Antibody mutations against a Microbacteriaceae metalloprotease

The target is a metalloprotease from Microbacteriaceae, possibly a single domain of it: MKVTVTRHGGFAGITRTWTVDIDDLPDAAQWRKLVDSLPWDSPASAPQPDRFVYNVTCNQRRAVLPEEHLTDDWRRLISLVQGEPQPPRR

The starting antibody Fv, numbered sequentially along each chain: VH: EVQLVESGGGLVQPGGSLRLSCAASGYTISEYYMHWVRQAPGKGLEWVGMIDPSDGDTRFNPNFKDRFTISADTSKNTAYLQMNSLRAEDTAVYYCATGWLGILPFNYWGQGTLVTVSS VL: DIQMTQSPSSLSASVGDRVTITCKSSQSLYYSSLNRNFLAWYQQKPGKAPKLLIYWASNLQSGVPSRFSGSGSGTDFTLTISSLQPEDFATYYCQQGRSLPLTFGQGTKVEIK

Structure prediction before any mutation:
Amino acid sequence: MKVTVTRHGGFAGITRTWTVDIDDLPDAAQWRKLVDSLPWDSPASAPQPDRFVYNVTCNQRRAVLPEEHLTDDWRRLISLVQGEPQPPRR
Amino acid sequence: EVQLVESGGGLVQPGGSLRLSCAASGYTISEYYMHWVRQAPGKGLEWVGMIDPSDGDTRFNPNFKDRFTISADTSKNTAYLQMNSLRAEDTAVYYCATGWLGILPFNYWGQGTLVTVSS
Amino acid sequence: DIQMTQSPSSLSASVGDRVTITCKSSQSLYYSSLNRNFLAWYQQKPGKAPKLLIYWASNLQSGVPSRFSGSGSGTDFTLTISSLQPEDFATYYCQQGRSLPLTFGQGTKVEIK
Repeated sequence: MKVTVTRHGGFAGITRTWTVDIDDLPDAAQWRKLVDSLPWDSPASAPQPDRFVYNVTCNQRRAVLPEEHLTDDWRRLISLVQGEPQPPRR
Repeated sequence: EVQLVESGGGLVQPGGSLRLSCAASGYTISEYYMHWVRQAPGKGLEWVGMIDPSDGDTRFNPNFKDRFTISADTSKNTAYLQMNSLRAEDTAVYYCATGWLGILPFNYWGQGTLVTVSS
Repeated sequence: DIQMTQSPSSLSASVGDRVTITCKSSQSLYYSSLNRNFLAWYQQKPGKAPKLLIYWASNLQSGVPSRFSGSGSGTDFTLTISSLQPEDFATYYCQQGRSLPLTFGQGTKVEIK
């Protein structure tokens, strides 16, 4: 199960992509449950200047997520895939 | 803010039993592994085991698999370590720990609870 | 099981010194699908819980001073304190997360000279 995160925008308008294979993780079962519980197929959002928009894909599932509206569950998955800390909000 | 608070430590006789609690606040425990780690006086850290609170699945350090049980009550946002057949070598400070990036690292630790096994 | 070995077991140093602690694992901690090493470093002061410093071998935890850095890959890892401060006198532990059971190094005590 491969999860791909593409981050678009920011001040410089840069696009970056990260991919992980969830099944290769030592804790794959917990991450698989998270992926399966997420609200995929969210409505597309208009791009915002100077803000990031995340495209997250897994198999045929897709979500388009403005940075400002990331839930803690989406931030957790994105942090795993990017390899960068995005601690829970609040 | 995320906080973990252990309780239930104390003095117990060899062969006795004790249940430790780890009360979590600032997040929902069903979303993350909960780990128990112990430290004997003057010694290093030893991983005891973990639970996935979403389904109750547990993993243990083989040194403990037949004497200790880990459980969770998601309605109380609390994990438990049940210790049975206690021995003098089980004397330690017991910590609960969690991390939101999966199995590693442990971002959040409780302050620990002391278990003393002595006649 | 993956055994973790730290060197030295203890050291004495003065404020301002550069301190280096090594951690060796009996098996590789590298996970090629993530390009990551499943290694963390913790600081522990007497009577306190461990505090996370470094995760995935080289990532500095939020709120940890930049004088702390982690390096290494595979089986050989290093924690460096570039200029030791009075609050850095503590015991340091490495931990692997590559396989169960999770294991820690035996610790390195950093004492004031």

All structures and binding outcomes here are computational predictions, and none was measured.

Round 1 tested light-chain R98W in CDR-L3. The starting antibody could not be placed reliably on the target, so Arg98 had no known partners. The calculation disfavored the mutation. Exchanging a positive charge for an aromatic ring left the placement uncertain, with no contacts to explain the result.

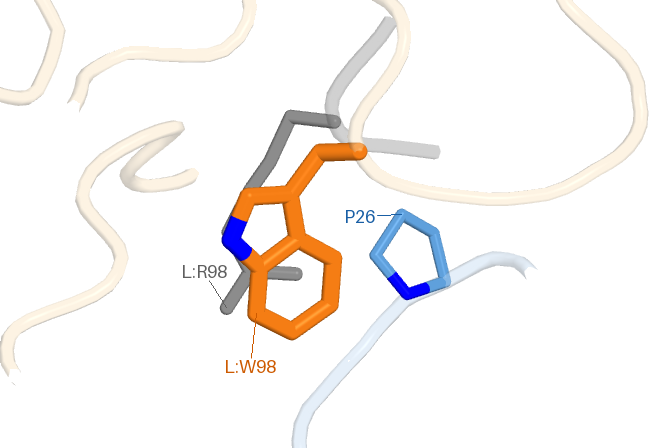
Light-chain R98W with target Pro26; in close-ups, the old side chain is gray, the new one orange and the target blue. Dashes in these pictures mark polar contacts in a single prediction; the text follows the consensus of the predictions, so the two can differ.

Round 2 made light-chain N59T in CDR-L2, swapping one small polar residue, with no assignable contacts, for another. The predicted effect was neutral. The binding mode remained unresolved, and Asn59 was retained.

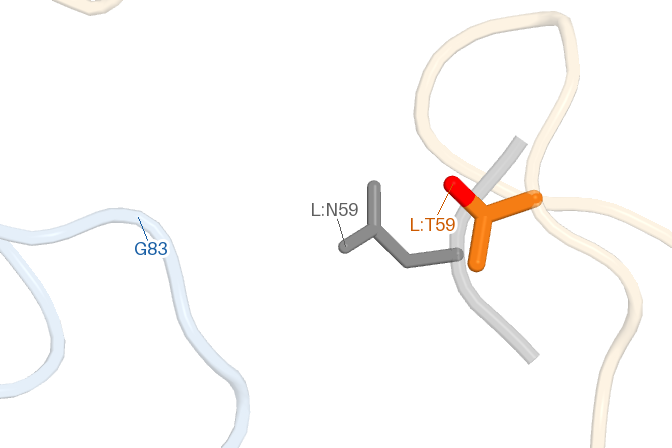
Light-chain N59T with target Gly83.

Round 3 combined heavy-chain Y32I+S54N, in CDR-H1 and CDR-H2, with light-chain Y55L in the framework. None of these residues had established partners. The combination was expected to reduce affinity. It removed two aromatic rings, but no single mutation could be blamed.

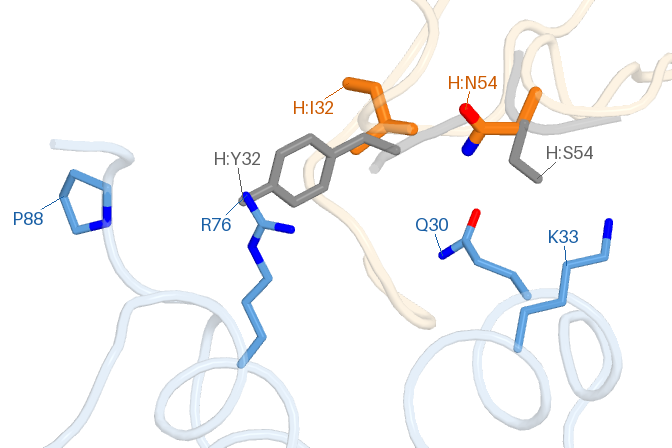
Heavy-chain Y32I+S54N with target Gln30, Lys33, Arg76 and Pro88.

In round 4, heavy-chain D52G removed an acidic CDR-H2 side chain whose contacts were unknown. Predicted binding was essentially unchanged, and Asp52 stayed. With both versions lacking a dependable pose, this said little about the position.

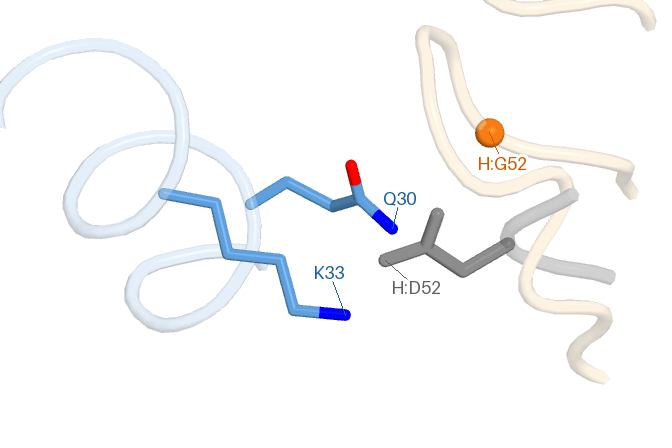
Heavy-chain D52G with target Gln30 and Lys33.

Round 5 tried heavy-chain W100L in CDR-H3, where the tryptophan had no defined partners. The variant was inferior by the score. Leucine offers less surface and cannot donate a side-chain hydrogen bond, but the uncertain structure could not show whether either mattered.

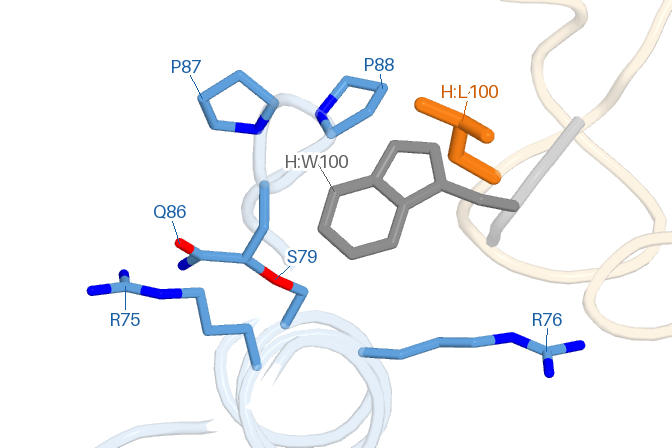
Heavy-chain W100L with target Arg75, Arg76, Ser79 and Gln86 through Pro88.

Round 6 altered three CDR-L1 residues of unknown role through light-chain L34F+R36M+F38L. This antibody was expected to be a weaker binder. It too lacked a trustworthy pose, leaving the cause open and the starting sequence as the parent.

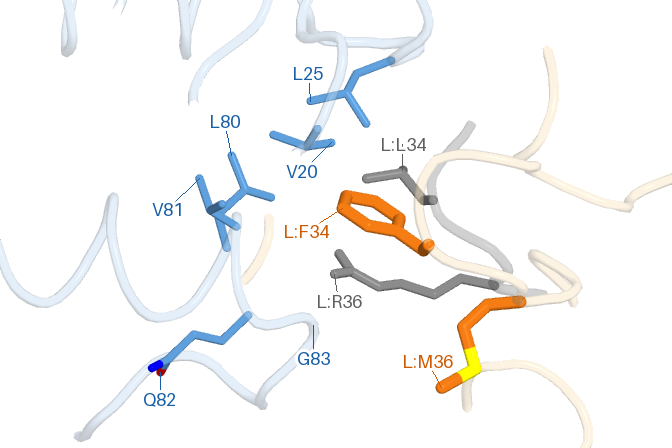
Light-chain L34F+R36M with target Val20, Leu25 and Leu80 through Gly83.

Round 7 introduced light-chain Y31L, also in CDR-L1, at a tyrosine with no assignable contacts. The calculation strongly favored it, and it became the parent sequence. The antibody now adopted a well-defined pose, with Leu31 against Asp24 and Leu25 in a target loop. The smaller, nonpolar side chain may have let CDR-L1 settle where a tyrosine ring fitted poorly.

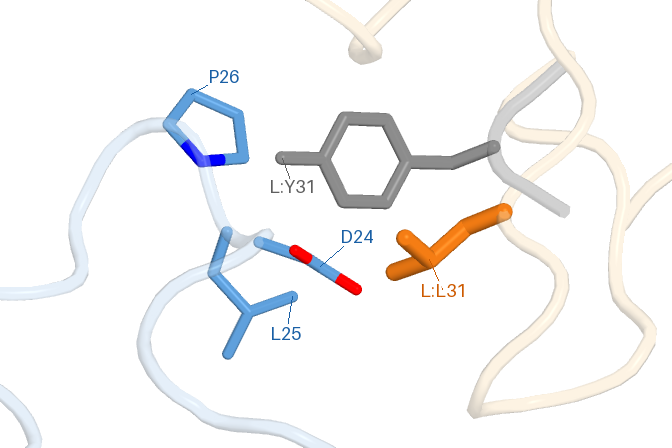
Light-chain Y31L with target Asp24, Leu25 and Pro26.

Round 8 made light-chain S33D in the same loop. Ser33 lay against target Asp21 and hydrogen-bonded to its backbone, as well as to target Asp24. The predicted effect was strongly negative. The defined pose was lost, probably because the mutation put a carboxylate beside two others.

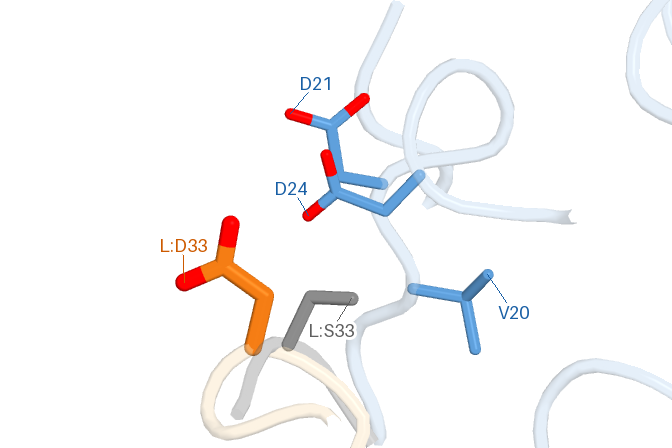
Light-chain S33D with target Val20, Asp21 and Asp24.

Round 9 tested light-chain L100F in CDR-L3, where the leucine only grazed target Pro26. The calculation had no real preference. Phenylalanine made fuller contact with the proline, a common pairing for aromatic rings, but this apparently added little. Leu100 was kept.

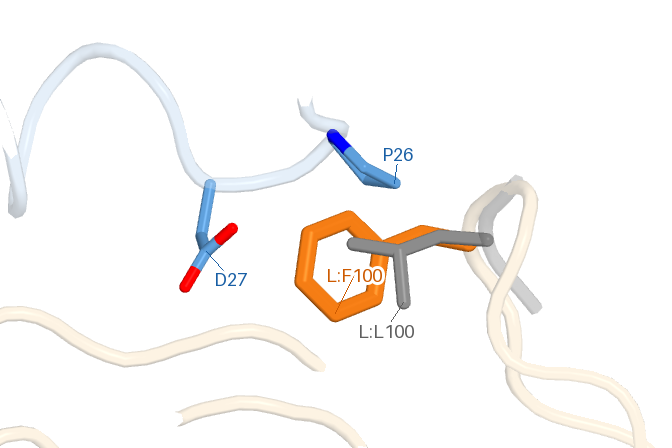
Light-chain L100F with target Pro26 and Asp27.

Round 10 applied heavy-chain W100L to the current parent, in which Trp100 rested along target Pro85, Gln86, Pro87 and Pro88. The mutation was expected to reduce affinity. Leucine reached only Pro85 and Pro88, suggesting that the broad indole ring covered the surface better. Elsewhere, heavy-chain Tyr32 lost contact with target Arg76, and heavy-chain Asp57 replaced Asp52 in hydrogen-bonding to target Gln30.

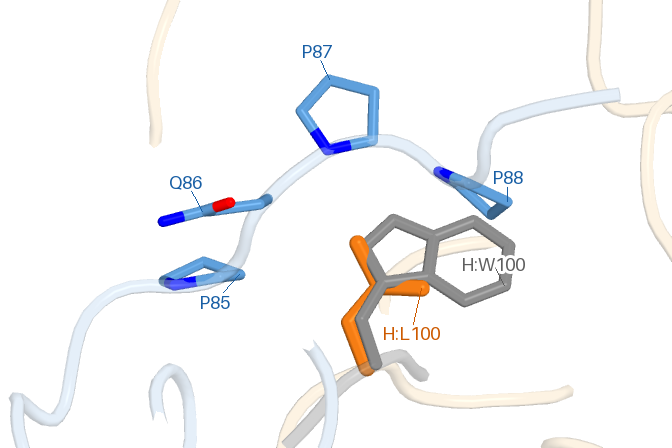
Heavy-chain W100L with target Pro85 through Pro88.

In round 11, heavy-chain Y32N replaced a CDR-H1 ring that leaned on target Arg76 and Pro88. The result was expected to be a weaker binder. Asparagine merely brushed target Gln30, while light-chain Ser33 and Phe38 lost their contacts with target Asp21 and Leu25, respectively. The tyrosine may therefore have helped steady the whole antibody.

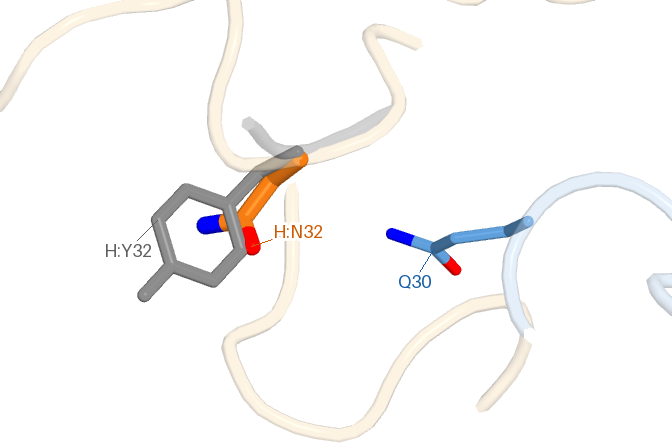
Heavy-chain Y32N with target Gln30, the old binder overlaid on the new pose.

Round 12 tried light-chain S33N at the serine that hydrogen-bonded to target Asp24 and the Asp21 backbone. The calculation disfavored it. Asparagine touched both aspartates and kept the bond to Asp24, but lost the backbone bond. Even without a charge, a larger side chain seemed to fit less well.

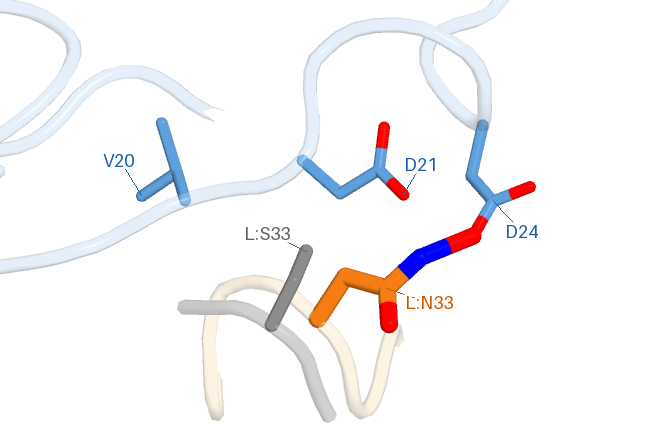
Light-chain S33N with target Val20, Asp21 and Asp24.

Round 13 made heavy-chain E31P in CDR-H1. Glu31 sat against target Asp72, bringing two negative charges together, and its backbone hydrogen-bonded to target Arg76. The mutation was expected to enhance affinity and joined the parent sequence. Pro31 nestled against Arg76 without that hydrogen bond, and heavy-chain Trp100 lost contact with target Pro85. Relief of charge repulsion probably outweighed these losses, although proline may also have stiffened the loop.

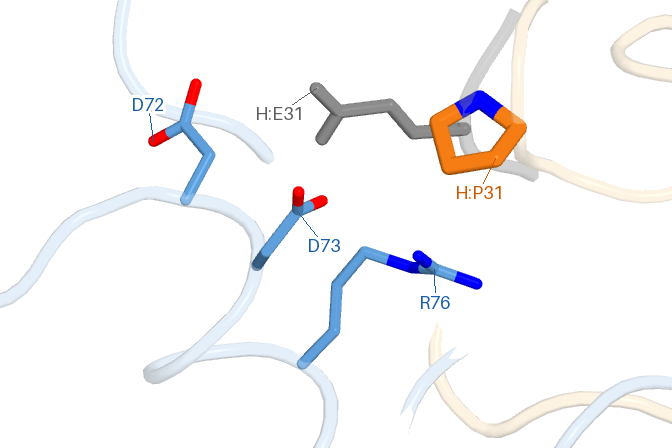
Heavy-chain E31P with target Asp72, Asp73 and Arg76.

Round 14 applied light-chain S33D to this parent, where Ser33 hydrogen-bonded to target Asp24. The variant was far inferior by the score. Asp33 touched target Asp21 and hydrogen-bonded to its backbone, but lay close to the negative charges of both Asp21 and Asp24. Heavy-chain Asp52 and Asp55 also lost hydrogen bonds to target Gln30, while heavy-chain Asp57 gained one. Repulsion again seemed the likeliest cause, consistent with neutral asparagine having cost less.

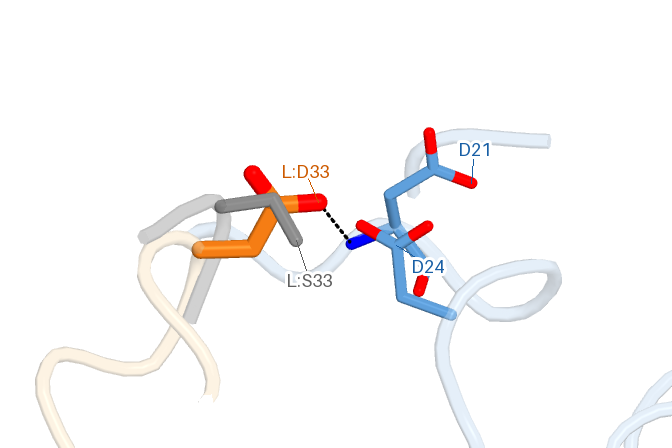
Light-chain S33D with target Asp21 and Asp24.

Round 15 joined heavy-chain Y27R in CDR-H1 with light-chain L34I+F38Y in CDR-L1. Beforehand, Tyr27 touched target Pro88, Leu34 touched target Val20 and Leu25, and Phe38 touched target Leu25. The predicted effect was positive, and all three were carried forward. Arg27 made no persistent contact, Ile34 added target Leu80 to its hydrophobic partners, and Tyr38 met target Pro26.

The heavy chain's contacts shifted too. Its Pro31 gained a backbone hydrogen bond to target Gln30, its Tyr32 a hydrogen bond to target Asp72, and its Asp52 a salt bridge to target Lys33. In exchange, those same Pro31 and Tyr32 residues left target Arg76 and Pro88, respectively, and heavy-chain Tyr33 lost a hydrogen bond to target Asp27. Better hydrophobic packing and the new polar pairings may both have helped, but no mutation was tested alone.

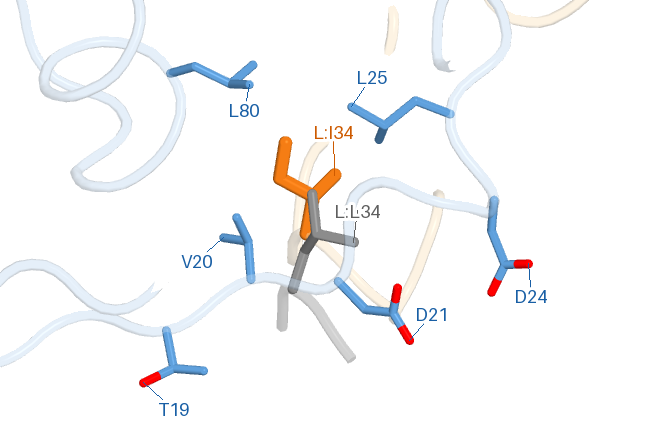
Light-chain L34I with target Val20, Asp21, Asp24, Leu25 and Leu80.

The best design thus carried heavy-chain Y27R+E31P and light-chain Y31L+L34I+F38Y. It had a confidently modelled interface and was expected to be a much stronger binder than the start.

Its sequence: VH: EVQLVESGGGLVQPGGSLRLSCAASGRTISPYYMHWVRQAPGKGLEWVGMIDPSDGDTRFNPNFKDRFTISADTSKNTAYLQMNSLRAEDTAVYYCATGWLGILPFNYWGQGTLVTVSS VL: DIQMTQSPSSLSASVGDRVTITCKSSQSLYLSSINRNYLAWYQQKPGKAPKLLIYWASNLQSGVPSRFSGSGSGTDFTLTISSLQPEDFATYYCQQGRSLPLTFGQGTKVEIK

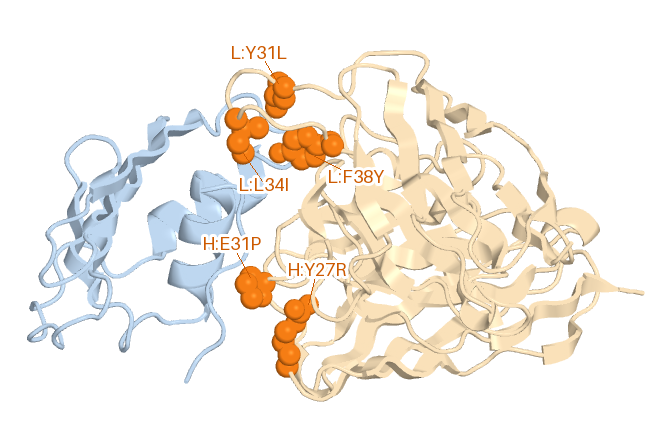
The final complex, with the target pale blue, the binder pale orange and side chains that differ from the start as orange spheres.

For this target, the predictions favor a CDR-L1 with compact nonpolar residues around a small, neutral hydrogen-bond donor. Light-chain Leu31 against target Asp24 and Leu25 gave the largest predicted gain, and light-chain Ser33 outperformed both replacements beside target Asp21 and Asp24. Light-chain Ile34 covered target Val20, Leu25 and Leu80, and light-chain Tyr38 met target Pro26, though both were supported only as part of a combination.

On the heavy chain, the calculation favors large aromatics at positions 32 and 100. In the final model, both hydrogen-bonded to target Asp72 and lay against Arg76, with Trp100 now also reaching Arg75 and Ser79 along that helix. Heavy-chain Asp52 and Asp55 paired with target Lys33, heavy-chain Tyr33 and Ile103 met the target around Asp27, and light-chain Arg36, Trp56 and Asn59 engaged it around Leu80 and Gly83, although no round established their individual value.

The predictions argue against shrinking the two aromatics, enlarging light-chain Ser33 and, above all, placing acidic side chains next to target Asp21, Asp24 or Asp72.